Interviewer: The target is the RNA-binding protein KhpA: MNLIQRDLSTVGFVEGSGMKDLIEIIAKALVDHPEEVNIREVEGEKTTVLELRVAKDDLGKVIGKQGKTARAMRTILNANATKLKKRAVLEIIE

The starting nanobody, numbered sequentially, is: QVQLVESGGGLVQAGGSLRLSCAASGSTVSLLIMGWYRQAPGKQREVVATSINIGSTTYADSVKGRFTISRDNDKNTVDLQMNNLKPEDTADYYCRAIALESDGRLQDYWGQGTQVTVSS

Here is the predicted structure of the unmutated complex.
Amino acid sequence: MNLIQRDLSTVGFVEGSGMKDLIEIIAKALVDHPEEVNIREVEGEKTTVLELRVAKDDLGKVIGKQGKTARAMRTILNANATKLKKRAVLEIIE
Amino acid sequence: QVQLVESGGGLVQAGGSLRLSCAASGSTVSLLIMGWYRQAPGKQREVVATSINIGSTTYADSVKGRFTISRDNDKNTVDLQMNNLKPEDTADYYCRAIALESDGRLQDYWGQGTQVTVSS
Repeated sequence: MNLIQRDLSTVGFVEGSGMKDLIEIIAKALVDHPEEVNIREVEGEKTTVLELRVAKDDLGKVIGKQGKTARAMRTILNANATKLKKRAVLEIIE
Repeated sequence: QVQLVESGGGLVQAGGSLRLSCAASGSTVSLLIMGWYRQAPGKQREVVATSINIGSTTYADSVKGRFTISRDNDKNTVDLQMNNLKPEDTADYYCRAIALESDGRLQDYWGQGTQVTVSS
């Protein structure tokens, strides 16, 4: 039986809903150690806090030069949260 | 449905350059992330370079300063300029795109791959 690694080329779906899945897939795409990406979701009354943890040597990859990557993730998160009529904050935990 | 088509792979001598290109077609959804991954024989697939649609890029440490990712959001293309190639860059290179649909669902697409071989 053939292995299926080459069958990913045409169509792929990531079952995902919510802001946690969005940040998780972005972070995993940025880092060298995706298996160490962890997101804790903390629900407040009006605001959800997403706490992102990555491998120590991947911190620079999620923060980026002059914080540019972290700002990009926050912009994407805020746009998604507004569409869902929610408020969310991304915290990168060092 | 989105289809990713890679091009530009081949055989090159160490110290040489190649430019990989990936075109995404078929979808009206927004592509949040386009990037390049590679898999060498007997190794796990690893990220090489990633571009977020609002202008941020990241690189694996092993390719910083040698590889440059560039993205055209209007054409849904992503290129990888590979300079000063080394034998350890030999791998299958895969294009990846992550799309966010209007209902908030995420879709993850991979290309078929293009082979890069760097001879010493």

Designer: All structures and outcomes here are computed predictions, untested by experiment.

Interviewer: What happens with the binder's Ile33 to Tyr, Ser102 to Trp and Asp108 to Leu?

Designer: Predicted affinity falls sharply. Ile33 originally rests against target Ile26 and Ala29, while the other two graze target Lys83 and Gly12. Tyrosine may be too bulky, but the variant has no reliable pose to confirm that.

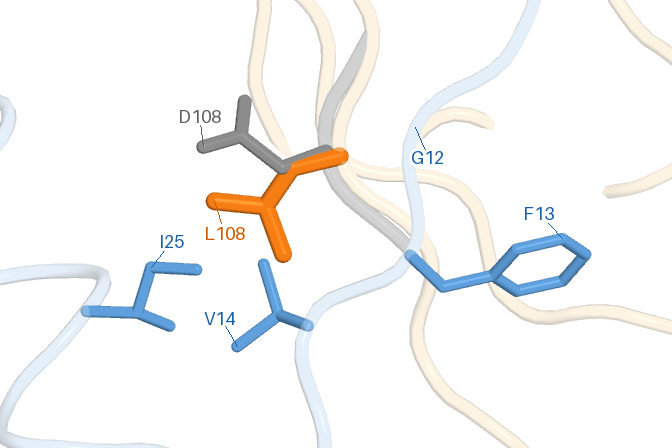
Asp108 to Leu overlaid on the earlier pose near target Gly12 and Phe13, with the old side chain gray, the new orange and target residues blue. These views use one predicted model apiece and draw its polar contacts as dashes; the text follows the consensus of the predictions, so the two can differ.

Interviewer: And Ile98 to Phe with Leu100 to Phe?

Designer: That underperforms badly in silico, with no dependable placement. In CDR3, Ile98 lies against target Ile25 and Leu100 brushes target Asn80. Those helices may lack room for two rings.

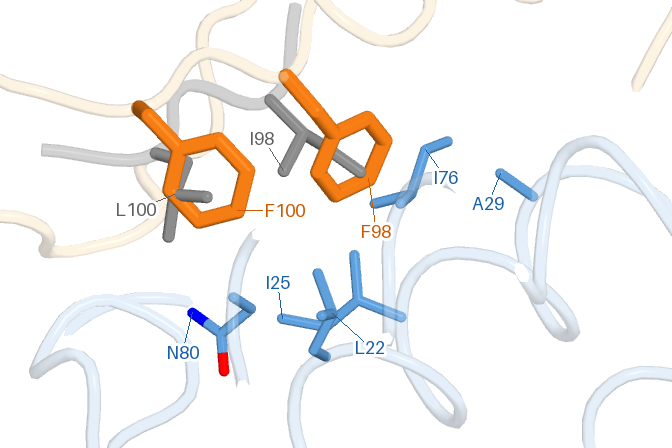
Ile98 to Phe and Leu100 to Phe near target Ile25 and Asn80.

Interviewer: What about Ile52 to Leu and Tyr109 to His?

Designer: Predicted affinity rises, making this the current lead. Residue 52 trades packing against target Leu30 for light contact with target Ile26, Ala72 and Ile76, while residue 109 still meets target Val11. These contacts don't clearly explain the gain.

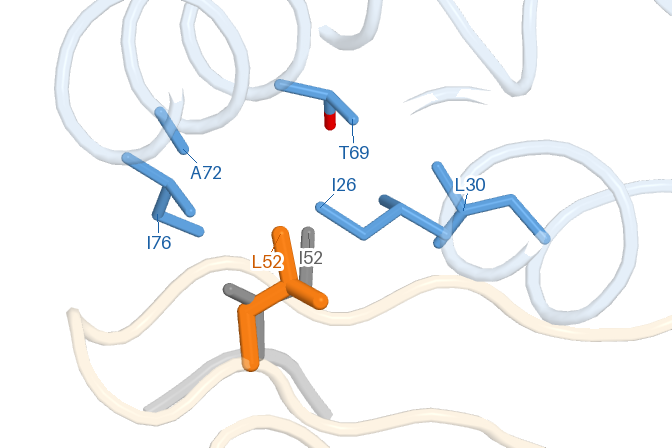
Ile52 to Leu among target Ile26, Leu30, Ala72 and Ile76.

Interviewer: From there, Leu52 to Tyr and Tyr59 to Arg?

Designer: Predicted affinity falls steeply, and the pose is uncertain. Tyr59 only skims target Lys61 in the current lead. Leu52 faces a nonpolar patch, which may not accommodate tyrosine's ring and hydroxyl.

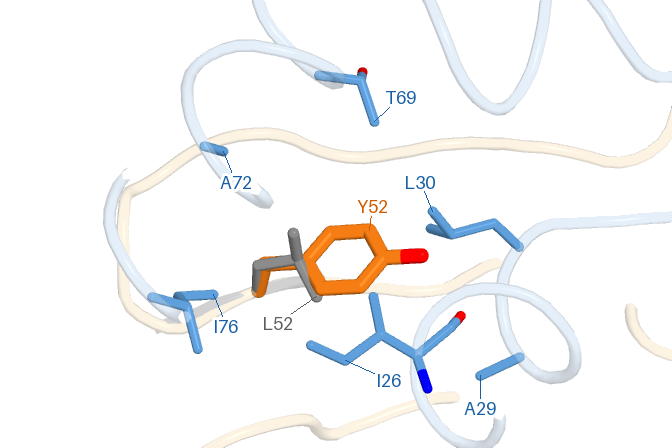
Leu52 to Tyr overlaid on the earlier pose near target Ile26 and Ala72.

Interviewer: How do Thr58 to Tyr and Arg105 to Tyr fare?

Designer: They underperform heavily in silico, without a trustworthy pose. Thr58 sits against target Leu30, whereas Arg105 has no steady partner. Crowding at 58 is plausible, though neither edit is isolated.

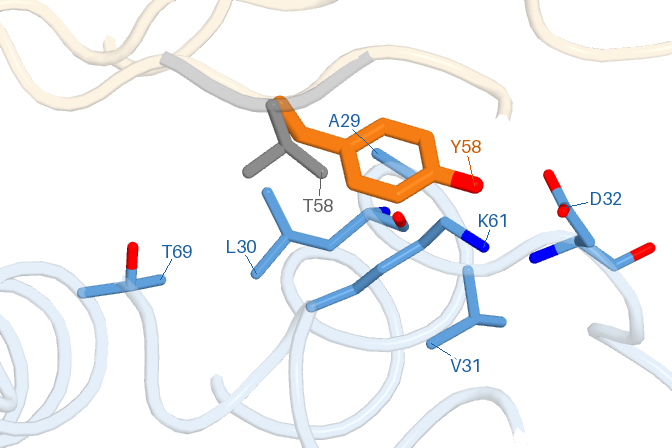
Thr58 to Tyr overlaid on the earlier pose near target Leu30 and Lys61.

Interviewer: Thr50 to Gln and Ser56 to Arg, both in CDR2?

Designer: Predicted affinity falls a long way, and placement is unreliable. Thr50 hydrogen-bonds to the backbone of target Ala29, and Ser56 to target Thr69. Longer side chains probably overshoot these close partners.

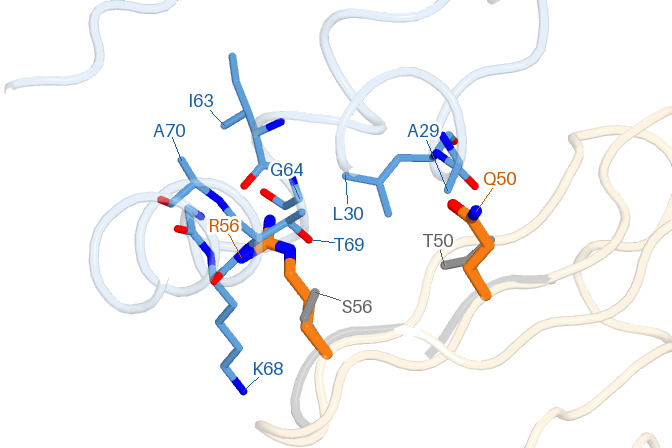
Thr50 to Gln and Ser56 to Arg overlaid on the earlier pose near target Ala29 and Thr69.

Interviewer: What of Ile33 to Trp, Thr50 to Phe and His109 to Lys?

Designer: The variant greatly underperforms in silico and finds no clear pose. Ile33 and Thr50 both meet target Ala29, and His109 meets target Val11. The rings may crowd Ala29, and phenylalanine lacks threonine's hydrogen-bonding hydroxyl.

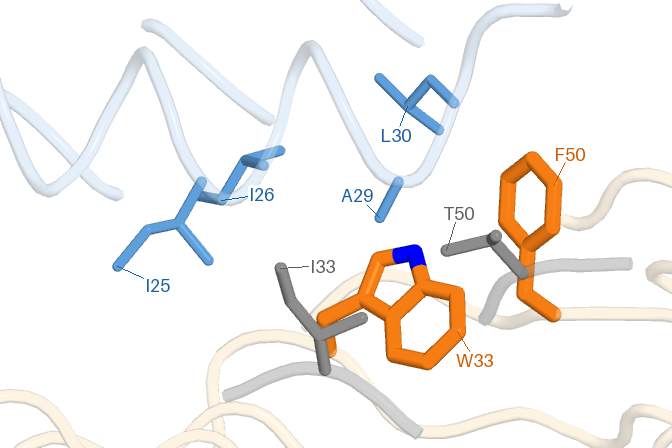
Ile33 to Trp and Thr50 to Phe near target Ile26, Ala29 and Leu30.

Interviewer: And Ile33 to His with Thr50 to Asp?

Designer: Again predicted affinity falls sharply, with the pose unresolved. Histidine brings polarity to the greasy contact with target Ile26, and a charged aspartate seems a poor substitute for threonine against target Ala29 and Leu30.

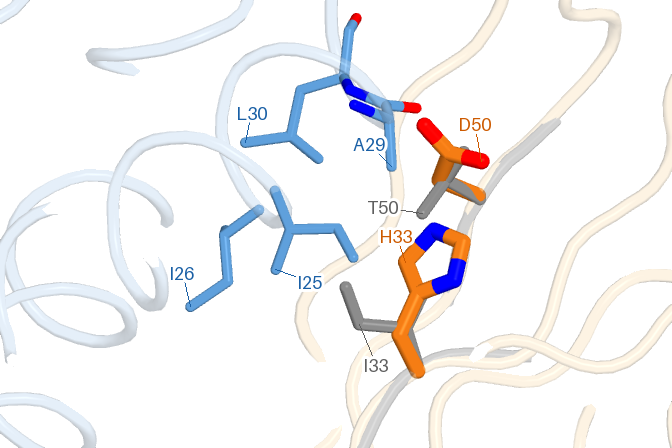
Ile33 to His and Thr50 to Asp overlaid on the earlier pose near target Ile26 and Ala29.

Interviewer: What do Glu101 to Ser and Asp108 to Ser do?

Designer: This variant outperforms in silico and becomes the current lead. Residue 101 has no steady contact either way. Residue 108 switches its backbone hydrogen bond from target Gly12 to Phe13 and packs against target Glu15. Binder Arg96 gains a salt bridge to that glutamate, and binder Leu106 pairs with the backbone of target Glu15 and Gly16. Removing negative charge plausibly lets this acidic strand settle alongside CDR3.

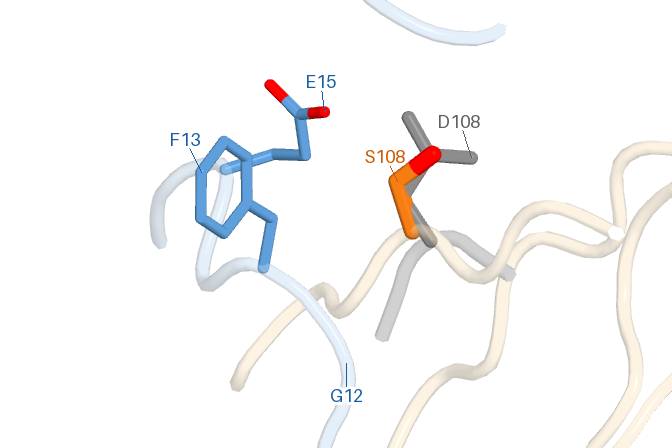
Asp108 to Ser beside target Gly12, Phe13 and Glu15.

Interviewer: Then Leu52 to Phe, Leu106 to Ile and Ser108 to Asp?

Designer: Predicted affinity falls steeply. Phe52 packs broadly, reaching target Leu30 and Met73, and binder Tyr37 replaces Thr50 in bonding to target Ala29. But the pose shifts, and residues 106 and 108 lose their backbone pairing. Extra packing apparently cannot make up for that.

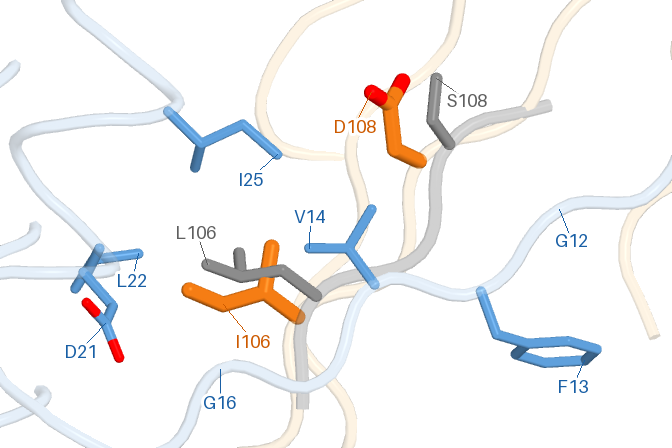
Leu106 to Ile and Ser108 to Asp near target Phe13, Leu22 and Ile25.

Interviewer: How about Asn53 to Tyr and Ser108 to Pro?

Designer: They underperform by a wide margin in silico, leaving no credible pose. Asn53 only grazes target Ile76, but Ser108 pairs with the backbone of target Phe13. Proline lacks an amide hydrogen and could disrupt that pairing.

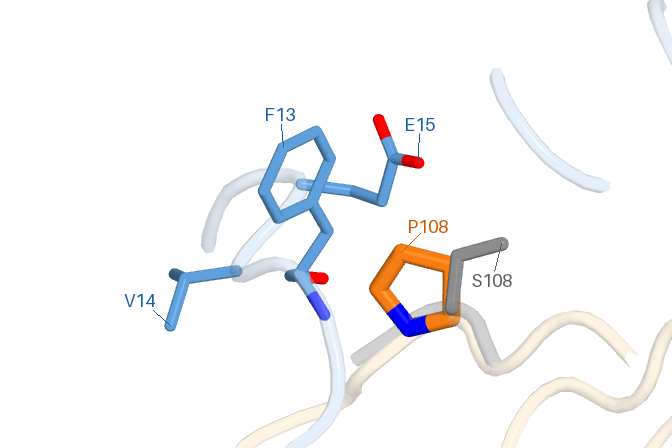
Ser108 to Pro overlaid on the earlier pose beside target Phe13 and Glu15.

Interviewer: Leu52 to Phe, Ile54 to Asp and Leu106 to Ile?

Designer: Predicted affinity falls markedly, with no settled placement. Leu106 lines the target strand, while Leu52 and Ile54 face target Ala72 and Ile76. Bulk at 52 or charge at 54 could spoil that nonpolar fit.

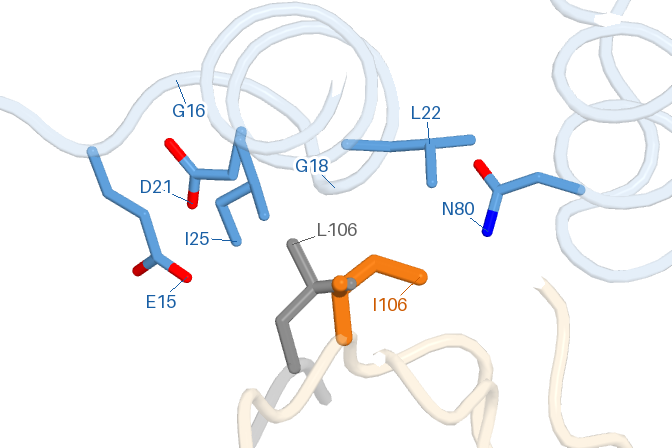
Leu106 to Ile near target Glu15, Gly16 and Leu22.

Interviewer: And Ile54 to Asp, Arg105 to Ser and Ser108 to Asp?

Designer: That severely underperforms in silico and adopts a different pose. Residue 54 loses its helix contacts, 105 drifts from target Gly16 and Ser17 toward Lys68, and 108 leaves the strand for target Ile76. Both new carboxylates probably suit the original sites poorly.

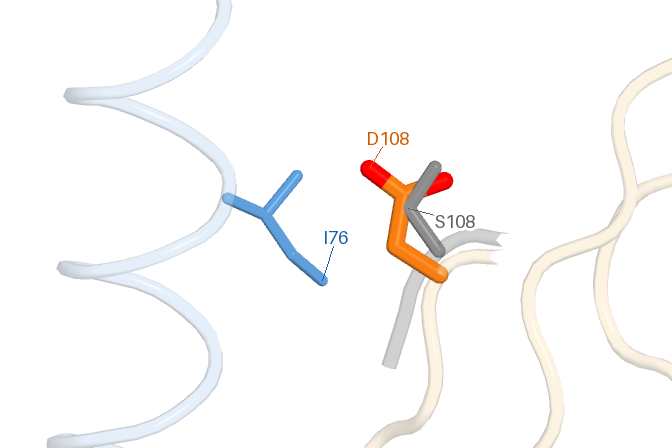
Ser108 to Asp near target Ile76, with the old binder overlaid on the new pose.

Interviewer: What comes of Ser56 to Pro, Arg96 to Leu and Ser108 to Asp?

Designer: A large fall in predicted affinity, and an uncertain pose. Residue 56 loses its hydroxyl beside target Thr69. Leucine cannot keep Arg96's salt bridge to target Glu15, and Asp108 may repel that glutamate.

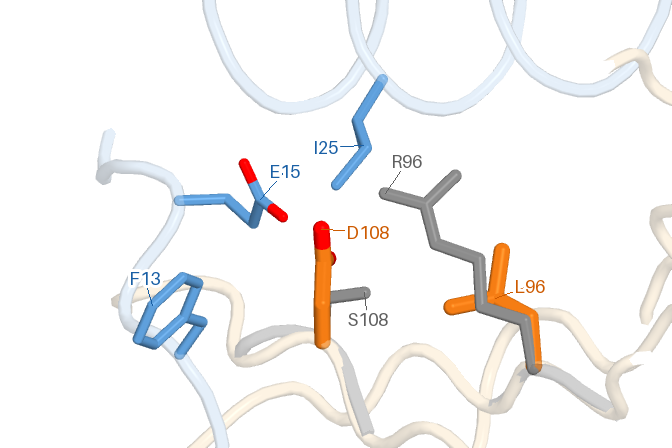
Arg96 to Leu and Ser108 to Asp overlaid on the earlier pose near target Phe13 and Glu15.

Interviewer: Ser56 to Val, Leu106 to Ile and His109 to Tyr?

Designer: Predicted affinity rises, and all three enter the current lead. Val56 exchanges a hydrogen bond for packing across target Thr69 and Ala72. Ile106 keeps the backbone pairing, so isoleucine here need not disrupt it. Tyr109 gives up a hydrogen bond to target Gly12 but covers both it and Val11. Binder Gly104 gains a backbone bond to target Gly18, and binder Gln3 and Leu100 gain packing, though Ile54 and Thr58 lose some. Longer pairing and nonpolar contact may share the credit.

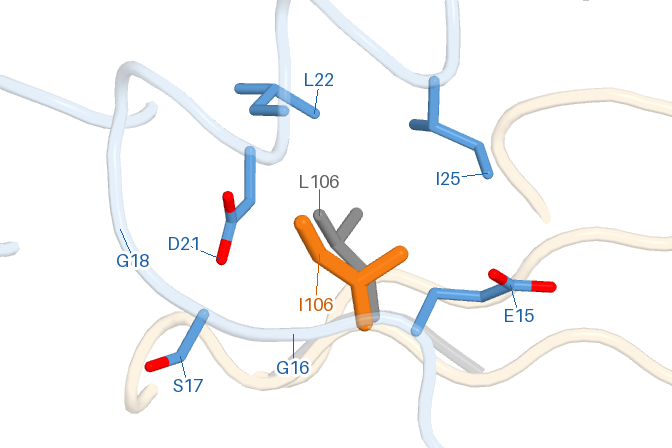
Leu106 to Ile beside target Glu15, Gly16, Asp21 and Leu22.

Interviewer: What about Val56 to Trp, Arg96 to Asn and Gly104 to Tyr?

Designer: The variant underperforms badly in silico, with no reliable pose. Tryptophan may crowd target Thr69 and Ala72, asparagine lacks the charge to bridge target Glu15, and bonding to target Gly18 may need glycine's flexibility.

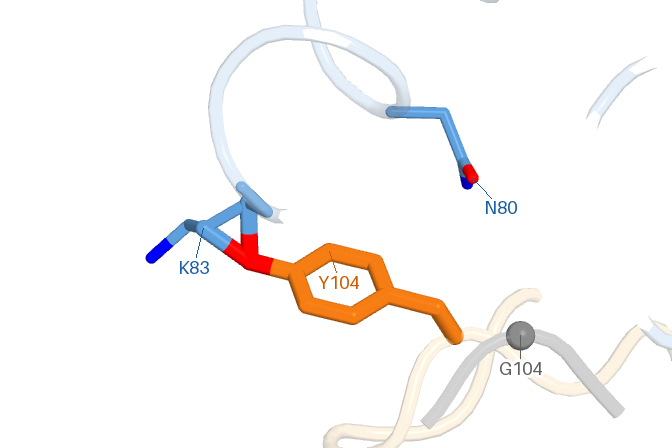
Gly104 to Tyr near target Asn80 and Lys83.

Interviewer: Which design is best overall?

Designer: The current lead, which far outperforms the start in silico. It carries Ile52 to Leu, Ser56 to Val, Glu101 to Ser, Leu106 to Ile and Asp108 to Ser, with Tyr109 restored: QVQLVESGGGLVQAGGSLRLSCAASGSTVSLLIMGWYRQAPGKQREVVATSLNIGVTTYADSVKGRFTISRDNDKNTVDLQMNNLKPEDTADYYCRAIALSSDGRIQSYWGQGTQVTVSS

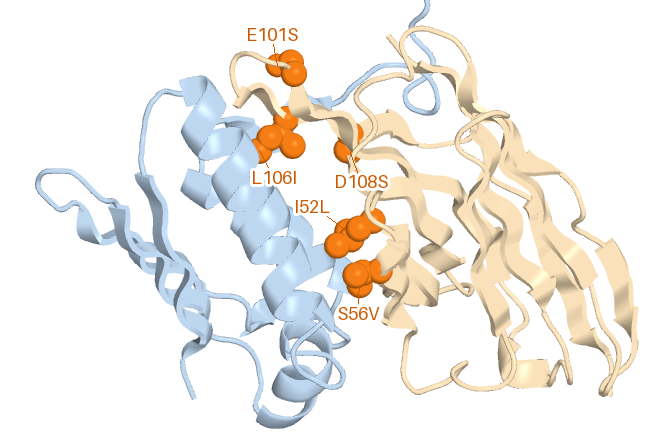
The final complex, with the target pale blue, the binder pale orange and side chains differing from the start as orange spheres.

Interviewer: What does this target want from a binder?

Designer: The predictions favor two contact regions. Against the target's helices, they favor aliphatic side chains at binder Leu32, Ile33, Leu52, Ile54, Val56, Ile98 and Leu100, with compact Thr50 bonding to target Ala29. Along the target's strand, they favor backbone pairing through binder Gly104, Ile106 and a small, neutral Ser108, with positive Arg96 meeting target Glu15.

They disfavor new aromatic rings against the helices, acids at binder positions 50, 54 and 108, proline in the paired strand, and losing Arg96's charge. Because every variant combines edits, each single-position preference remains an inference.